Client: An arginine sits on a helix among the hydrophobic and acidic residues of my site on FAD assembly factor SdhE, from Thorsellia.

The target sequence is: MTTHTNDNPLTPDQRARVKWACRRGMKELDLALMPFFDYEYDDLSYDEQVDFIRLLEHPDPDLFNWLMNKGLPQDEALQATIELIQNKNKQRGAVPYA

My starting nanobody is: EVQLLESGGGLVQPGGSLRLSCAASGRTASKHAIGWFRQAPGKGREFVATISSSGTRTYYGDSVKGRFTISRDNSKNTAYLQMNSLRAEDTAVYYCAAERIGLGPRGDDEDYYYWGQGTQVTVSS

A model of the two together, with the target as the first chain:
Amino acid sequence: MTTHTNDNPLTPDQRARVKWACRRGMKELDLALMPFFDYEYDDLSYDEQVDFIRLLEHPDPDLFNWLMNKGLPQDEALQATIELIQNKNKQRGAVPYA
Amino acid sequence: EVQLLESGGGLVQPGGSLRLSCAASGRTASKHAIGWFRQAPGKGREFVATISSSGTRTYYGDSVKGRFTISRDNSKNTAYLQMNSLRAEDTAVYYCAAERIGLGPRGDDEDYYYWGQGTQVTVSS
């Protein structure tokens, strides 16, 4: 049984909290995180969703360095999450974020 | 998915101590915040404590602050609730639960997706 692959979507309150966590107040981070959440999050596997949410708990300097290729998190799943964000953002291109 | 199993409940005298364990298993077992809730007969479920997935942030309900300590050992996928200075009003079924999104200190039980079966703690004079 393949449970937990988008079969338990975030409640509206939970979604608002994750979206709020994506807004960092730093242009580079907002442009990387907010459109990724708006356009890609719901199509991620359960494991990818868990890792994305864990990534958001890190401070802005870490996220900035990782997303700008100035370092890697020690956690390999978070390394994969950074790569996923970068790849999806490159494929999608620039879009307005909400 | 995450499965949770509580242990360590029992009968204890007022002023005594008890340590509850919450064994987590499953593919993402170490990646979630773990919380403890309790429910006395005829009452609603009450938030007791929560600990972040990394173990670096802890939060407590007002009624237990200073007496209970939550901790975790991610190498064993286990969270612990050390309960000291127990009182009759601490008598309840204690549940551990795993939060789907651990993005802040939340004692709201609707944020917890995975739940254990509960373990009885009885504090009697």

Consultant: The structures and binding effects here may be plausible, but all are computed, not measured. Numbering is sequential along each chain, with no antibody scheme. Each trial changes the template, the best binder so far.

Client: Compare isoleucine 101 to valine, in CDR3, with the start. Which binds more tightly?

Consultant: Neither; they are predicted to be about equivalent. With or without that methyl group, the binder cannot be placed reliably, so the template stays.

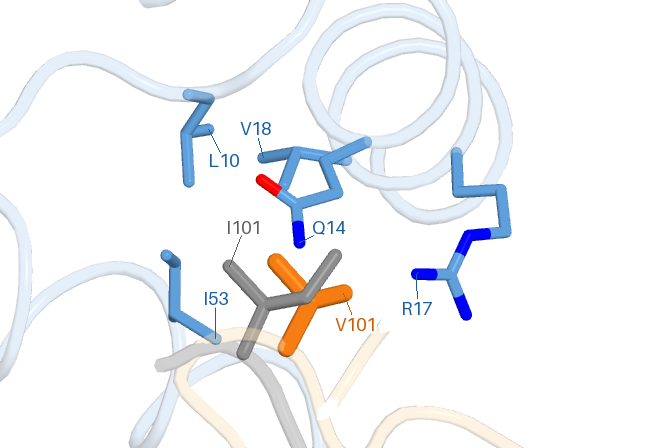
Isoleucine 101 to valine, old side chain gray and new orange, with target Leu10, Gln14, Arg17, Val18 and Ile53 in blue. These views use one predicted model apiece and draw its polar contacts as dashes; the discussion ignores those that don't recur across predictions.

Client: Is threonine 28 to asparagine, with tyrosine 113 to aspartate, worth pursuing?

Consultant: Yes, predicted binding is far better. A defined pose emerges: Asn28 in CDR1 hydrogen-bonds to target Asp47 and rests against target Val50, while Asp113 in CDR3 hydrogen-bonds to target Gln14. Both small polar groups seem suited to these partners, though neither earns sole credit. Both enter the template.

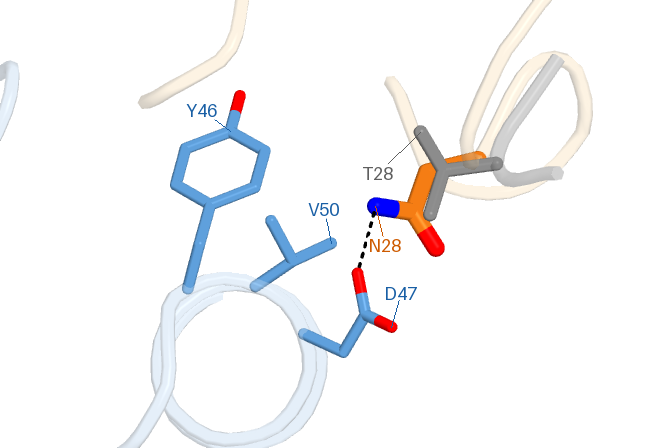
Threonine 28 to asparagine, with target Tyr46, Asp47 and Val50.

Client: Asparagine 28 to threonine, with arginine 57 to serine, would impair recognition. True?

Consultant: True, recognition is predicted to suffer. Thr28 lies against target Tyr46 and Val50 but lacks the bond to Asp47, while position 57 in CDR2 gives up only a glancing contact with target Pro59. The lost bond is the likelier cause, despite contacts gained elsewhere.

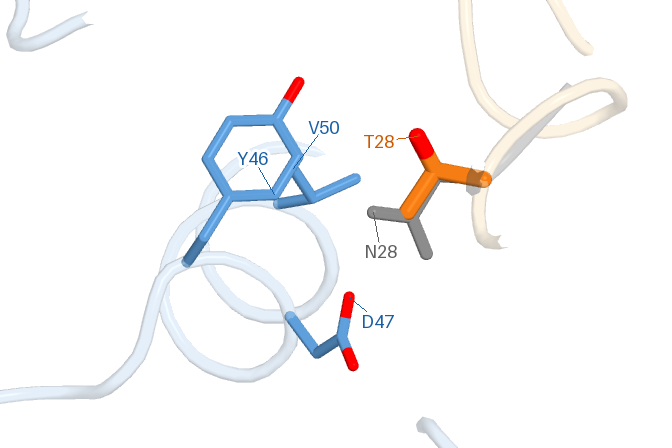
Asparagine 28 to threonine, with target Tyr46, Asp47 and Val50.

Client: So if I change arginine 100 to asparagine and leucine 103 to valine, does binding go down?

Consultant: Yes, predicted binding drops sharply, with no dependable pose. In the template's CDR3, Arg100 meets target Leu10 and hydrogen-bonds to Gln14, while Leu103 nestles among target Ala21, Ile53, Leu56 and Glu57. The shorter replacements may not fill that space.

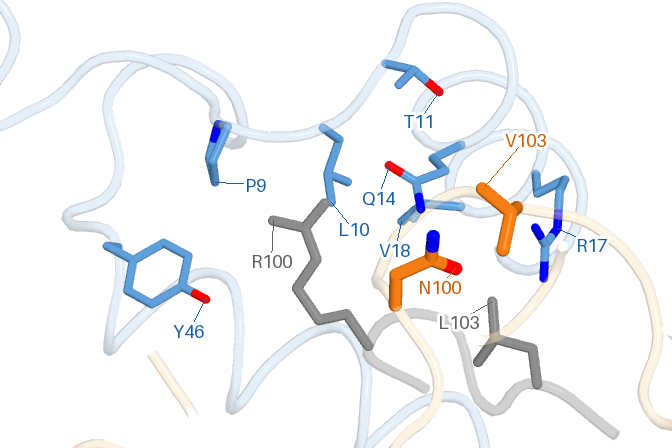
Arginine 100 to asparagine and leucine 103 to valine, overlaid on the template's pose, with target Leu10, Gln14, Arg17 and Val18.

Client: Which binds more tightly, the template or a variant with serine 54 to threonine and arginine 57 to histidine?

Consultant: The template, by prediction. Either residue at 54 only grazes target Glu57 and His58, and position 57 trades a faint touch on target Pro59 for one on Glu57. These CDR2 contacts don't explain the decline.

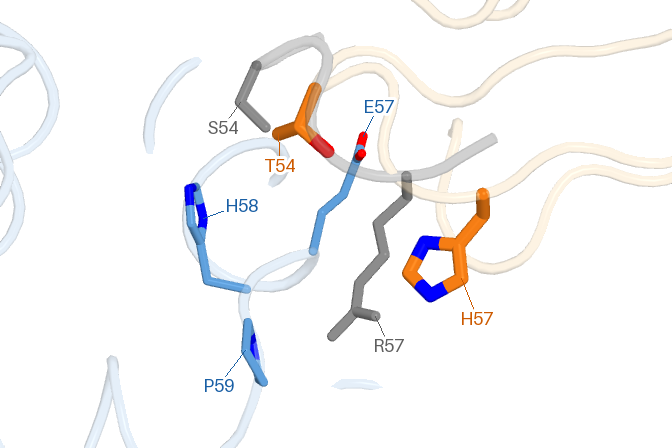
Serine 54 to threonine and arginine 57 to histidine, with target Glu57, His58 and Pro59.

Client: Is asparagine 28 to aspartate, with serine 53 to aspartate, worth pursuing?

Consultant: No, modelled binding is far worse, and the placement becomes uncertain. In the template, Asn28 hydrogen-bonds to target Asp47, and Ser53 in CDR2 to target Glu57. Each change would put a negative charge beside another, so repulsion is plausible.

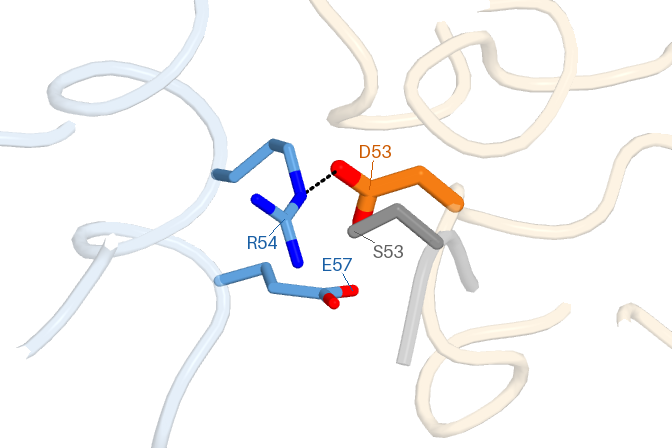
Serine 53 to aspartate, with target Arg54 and Glu57.

Client: Arginine 27 to serine would impair recognition. True?

Consultant: True, the predicted loss is large. Arg27 in CDR1 forms a salt bridge with target Asp47, whereas short, neutral serine makes no lasting contact. The binder's Asn28 also comes away from target Val50.

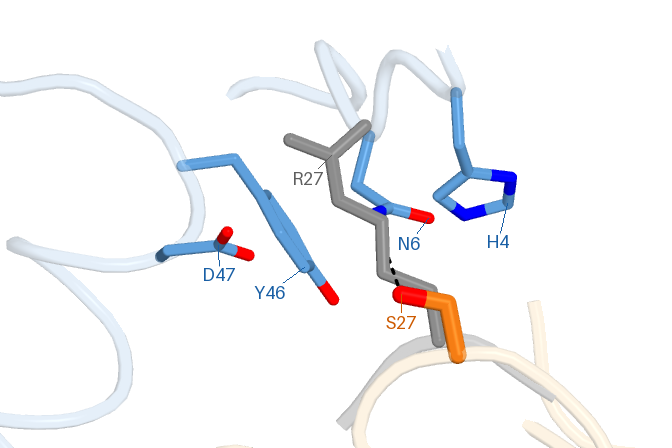
Arginine 27 to serine, with target His4, Asn6, Tyr46 and Asp47.

Client: So if I change arginine 27 to lysine, does binding go down?

Consultant: Yes, it is predicted to fall steeply, leaving no trustworthy pose. Charge alone seems insufficient; the bridge to target Asp47 may need arginine's reach and broad hydrogen-bonding tip.

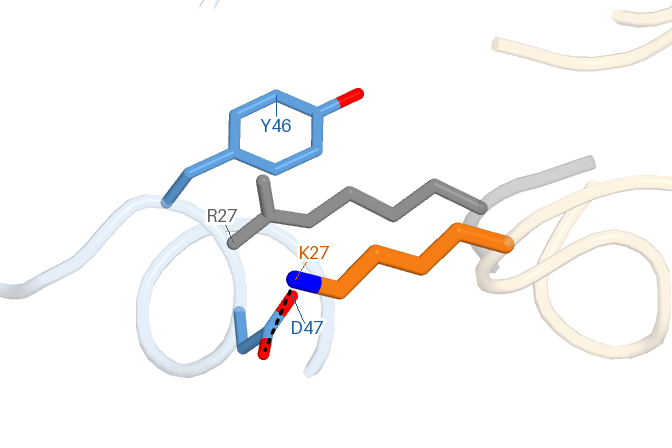
Arginine 27 to lysine, with target Tyr46 and Asp47.

Client: Compare serine 53 to tyrosine with the template. Which binds more tightly?

Consultant: The variant is predicted to, and becomes the template. Serine hydrogen-bonds to target Glu57; tyrosine instead lies across target Arg54, Glu57 and His58 and hydrogen-bonds to that histidine. Its broad ring probably helps by covering more surface. Meanwhile, binder Ser52 takes up a bond to target Glu57, and binder Arg27 adds a salt bridge to target Asp7, though CDR3 loses some contact.

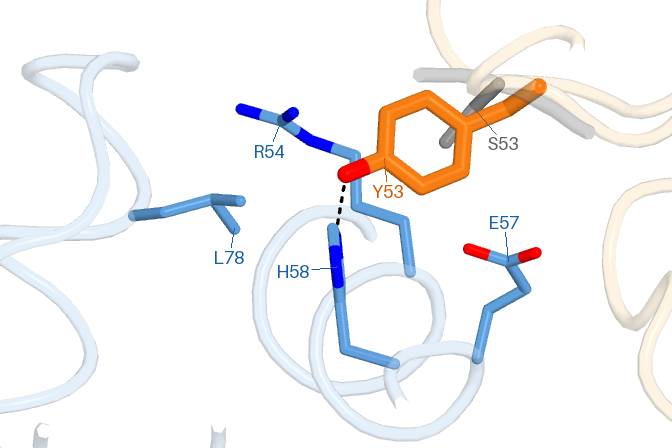
Serine 53 to tyrosine, with target Arg54, Glu57, His58 and Leu78.

Client: Is arginine 100 to valine, with isoleucine 101 to valine, worth pursuing?

Consultant: Not for binding, which is predicted to be about unchanged, so the template stays. Position 100 exchanges its contacts with target Asn8, Leu10 and Gln14 for packing against Val50. Val101 loses target Ile53 but keeps Leu10, Gln14, Arg17 and Val18, adding a backbone hydrogen bond to that arginine. Gains may offset losses.

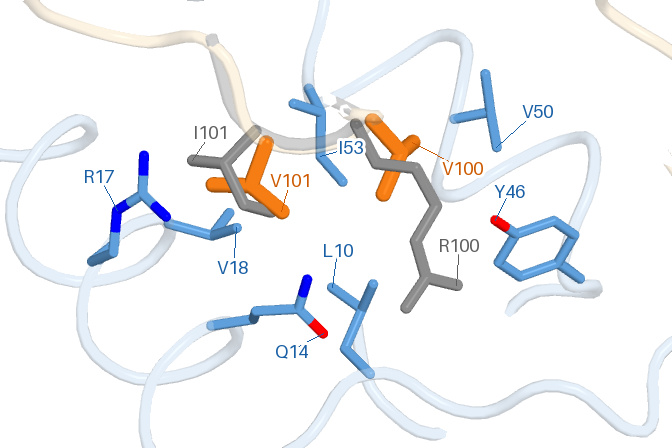
Arginine 100 and isoleucine 101 to valine, with target Leu10, Gln14, Arg17, Val50 and Ile53.

Client: Histidine 32 to phenylalanine, with serine 54 to aspartate, would impair recognition. True?

Consultant: Not true; recognition is predicted to improve, and both changes join the template. Either ring at 32 in CDR1 touches target Val50, but nonpolar phenylalanine may suit it better. Asp54 loses serine's bond to target Glu57 and just skims His58. Binder Ile101 and Gly102 gain backbone hydrogen bonds to target Arg17 and Glu57 respectively, while binder Ser52 and Arg27 shed their recent gains. This trial cannot apportion the credit.

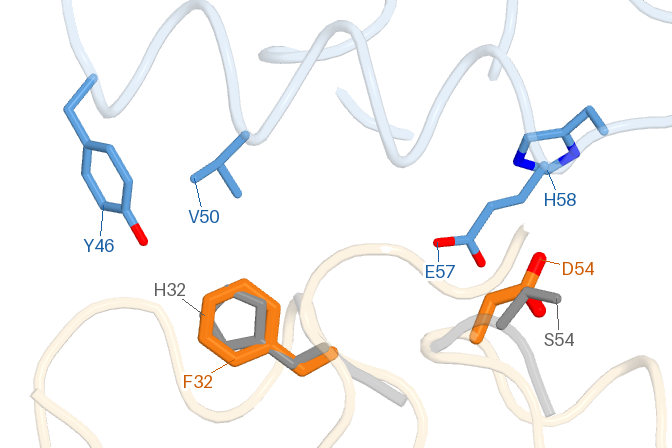
Histidine 32 to phenylalanine and serine 54 to aspartate, with target Tyr46, Val50, Glu57 and His58.

Client: So if I change both arginine 100 and leucine 103 to tyrosine, does binding go down?

Consultant: Yes, computed binding drops heavily, with no credible pose. The template's Arg100 hydrogen-bonds to target Gln14, Tyr46 and the Asn8 backbone, and its Leu103 fits against target Ala21, Leu56 and Glu57. Rigid rings may be too bulky here.

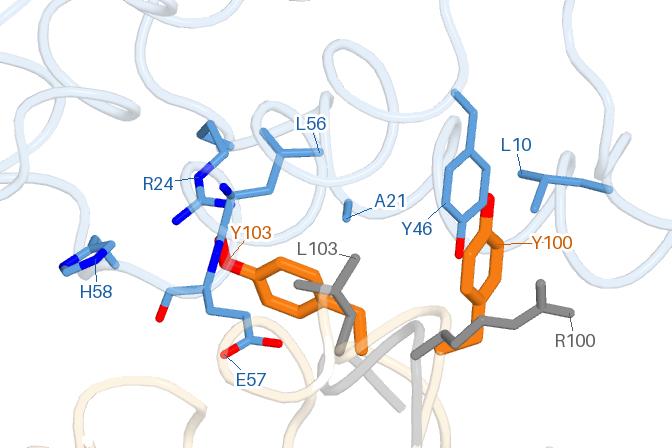
Arginine 100 and leucine 103 to tyrosine, with target Leu10, Ala21, Tyr46, Leu56 and Glu57.

Client: Which binds more tightly, the template or a variant with arginine 100 to asparagine and aspartate 111 to glutamate?

Consultant: The template, by a wide predicted margin. Asn100 replaces arginine's hydrogen bonds with marginal contacts. Glu111 in CDR3 keeps the salt bridge to target Arg17 but not aspartate's packing, and binder Glu99 and Ile101 lose their bonds to that same arginine. The loop apparently seats less well.

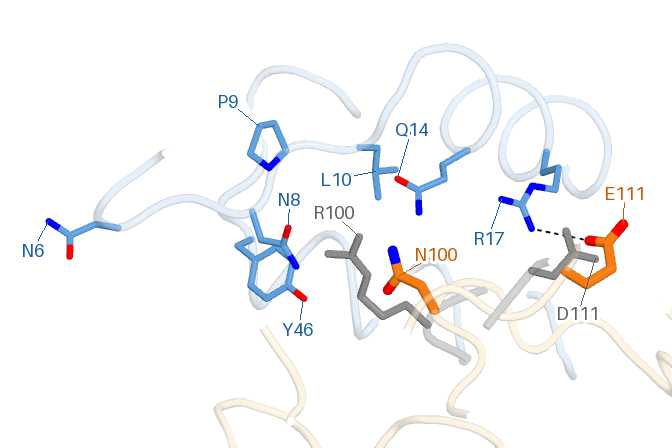
Arginine 100 to asparagine and aspartate 111 to glutamate, with target Asn8, Leu10, Gln14, Arg17 and Tyr46.

Client: Is asparagine 28 to threonine, with phenylalanine 32 to histidine, worth pursuing?

Consultant: No, it is expected to bind worse. Both positions still touch target Val50, but the bond to target Asp47 disappears, as do some CDR3 hydrogen bonds. That again suggests asparagine's longer reach is useful, without isolating it.

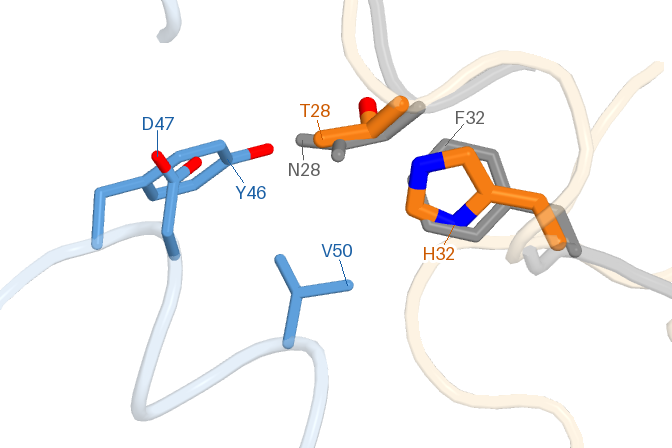
Asparagine 28 to threonine and phenylalanine 32 to histidine, with target Tyr46, Asp47 and Val50.

Client: Phenylalanine 32 to tryptophan, with tyrosine 53 to arginine, would impair recognition. True?

Consultant: True, severely so in the prediction, which gives no firm pose. Tryptophan may crowd target Val50 where phenylalanine fits, and arginine would replace the ring lying on target Arg54 with a like charge.

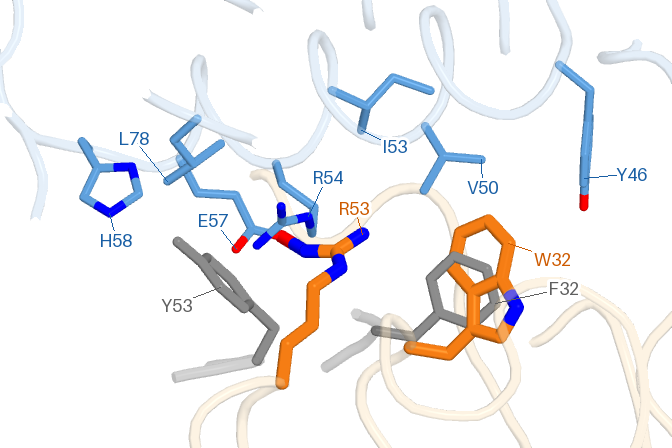
Phenylalanine 32 to tryptophan and tyrosine 53 to arginine, with target Val50, Arg54, Glu57 and His58.

Client: So if I change isoleucine 101 to proline and leucine 103 to isoleucine, does binding go down?

Consultant: Yes, predicted binding falls a long way. Ile101 contacts target Leu10, Gln14, Arg17, Val18 and Ile53; proline merely brushes the last and loses the backbone bond to Arg17. Position 103 shifts from target Ala21, Leu56 and Glu57 to Val18. Proline's constrained backbone or isoleucine's different branching may distort the loop.

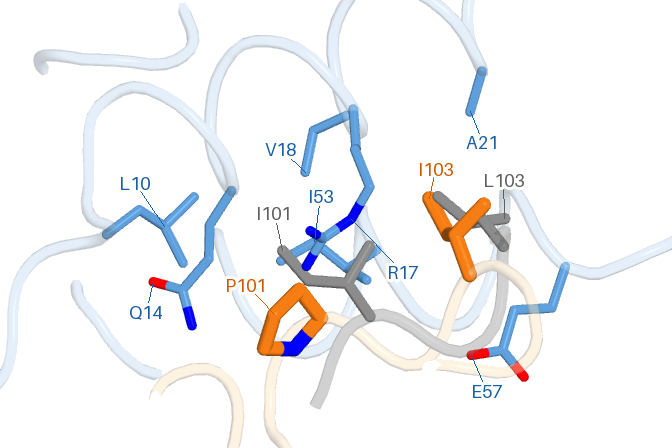
Isoleucine 101 to proline and leucine 103 to isoleucine, with target Leu10, Arg17, Val18, Ala21 and Ile53.

Client: Compare asparagine 28 to isoleucine plus lysine 31 to methionine with the template. Which binds more tightly?

Consultant: The template is predicted to, by far; the variant has no reliable placement. Lys31 in CDR1 lies against target Val50 and Arg54 and, despite that nearby positive charge, forms a salt bridge with target Asp51. Nonpolar replacements can supply neither this bridge nor Asn28's bond to target Asp47.

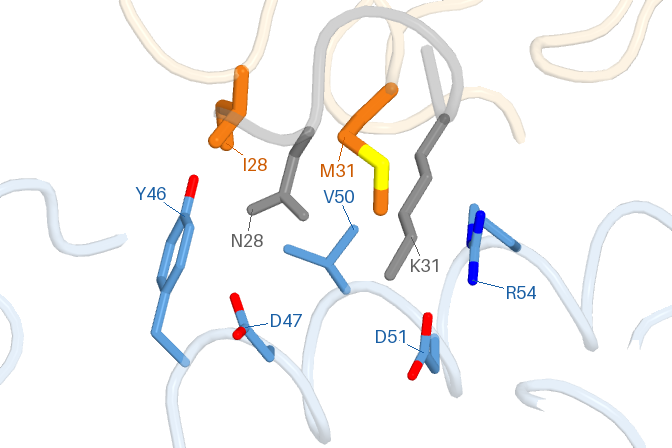
Asparagine 28 to isoleucine and lysine 31 to methionine, with target Asp47, Val50, Asp51 and Arg54.

Client: Is arginine 100 to tyrosine worth pursuing alone?

Consultant: No, predicted binding is far worse. The ring contacts target Leu10, Tyr46, Val50 and Ile53 but makes none of arginine's hydrogen bonds. Since valine is tolerated without those bonds in an earlier paired trial, bulk may also matter: binder Phe32 loses target Val50, and binder Gly102 its bond to target Glu57.

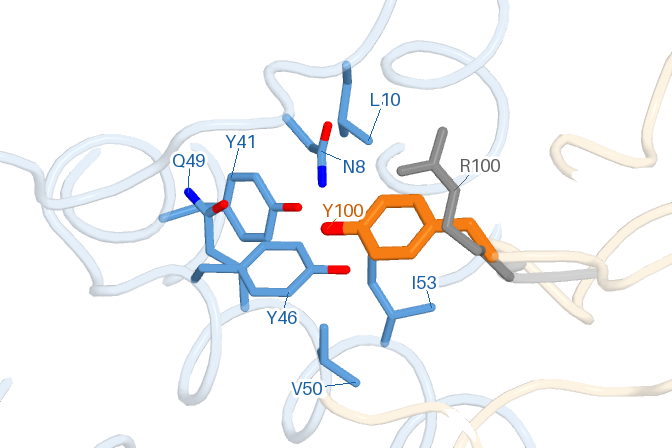
Arginine 100 to tyrosine, with target Asn8, Leu10, Tyr46, Val50 and Ile53.

Client: Arginine 27 to methionine, with glycine 102 to isoleucine, would impair recognition. True?

Consultant: True, modelled recognition is much poorer. Methionine loses arginine's hydrogen bond to target His4 and salt bridge to Asp47. Ile102 in CDR3 leans on target Glu57 in place of glycine's backbone bond. Either could contribute, and binder Asn28, Phe32 and Glu99 lose contacts too.

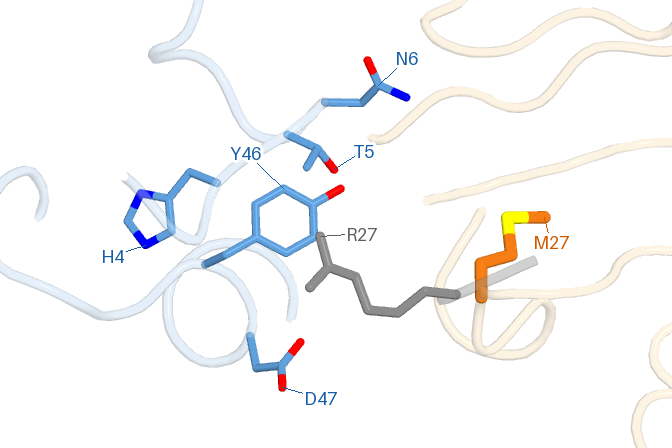
Arginine 27 to methionine, with target His4, Tyr46 and Asp47.

Client: Which design is best overall?

Consultant: The one carrying threonine 28 to asparagine, histidine 32 to phenylalanine, serine 53 to tyrosine, serine 54 to aspartate and tyrosine 113 to aspartate. It is predicted to bind far better than the start, with a confidently modelled interface.

Its sequence is: EVQLLESGGGLVQPGGSLRLSCAASGRNASKFAIGWFRQAPGKGREFVATISYDGTRTYYGDSVKGRFTISRDNSKNTAYLQMNSLRAEDTAVYYCAAERIGLGPRGDDEDYDYWGQGTQVTVSS

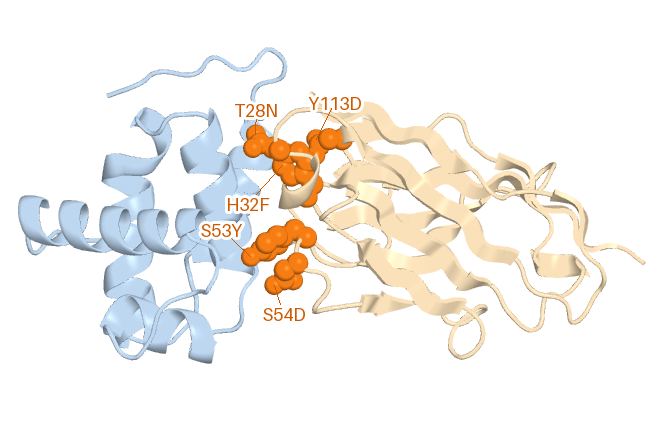
The whole final complex, target pale blue and binder pale orange, with side chains that differ from the start as orange spheres.

Client: What does this target want from a binder?

Consultant: In CDR1, the predictions favor positive charges and hydrogen-bond donors: Arg27 and Asn28 facing target Asp47, and Lys31 facing target Asp51. They also favor two binder rings, Phe32 on target Val50 and Tyr53 across target Arg54 and His58, though only tyrosine's benefit is isolated.

In CDR3, they favor aliphatic side chains at 101 and 103, flanking Gly102, against the target's helices. Acidic Glu99 and Asp111 pair with target Arg17, and Asp113 with target Gln14. Arginine suits position 100, although valine is comparable alongside Val101 in an earlier template.

They disfavor replacing the binder's Arg27, even with lysine, or putting tyrosine at 100. Paired changes also argue, less directly, against acids at 28 and 53, nonpolar residues at 28 and 31, asparagine at 100, proline at 101, and altering Leu103.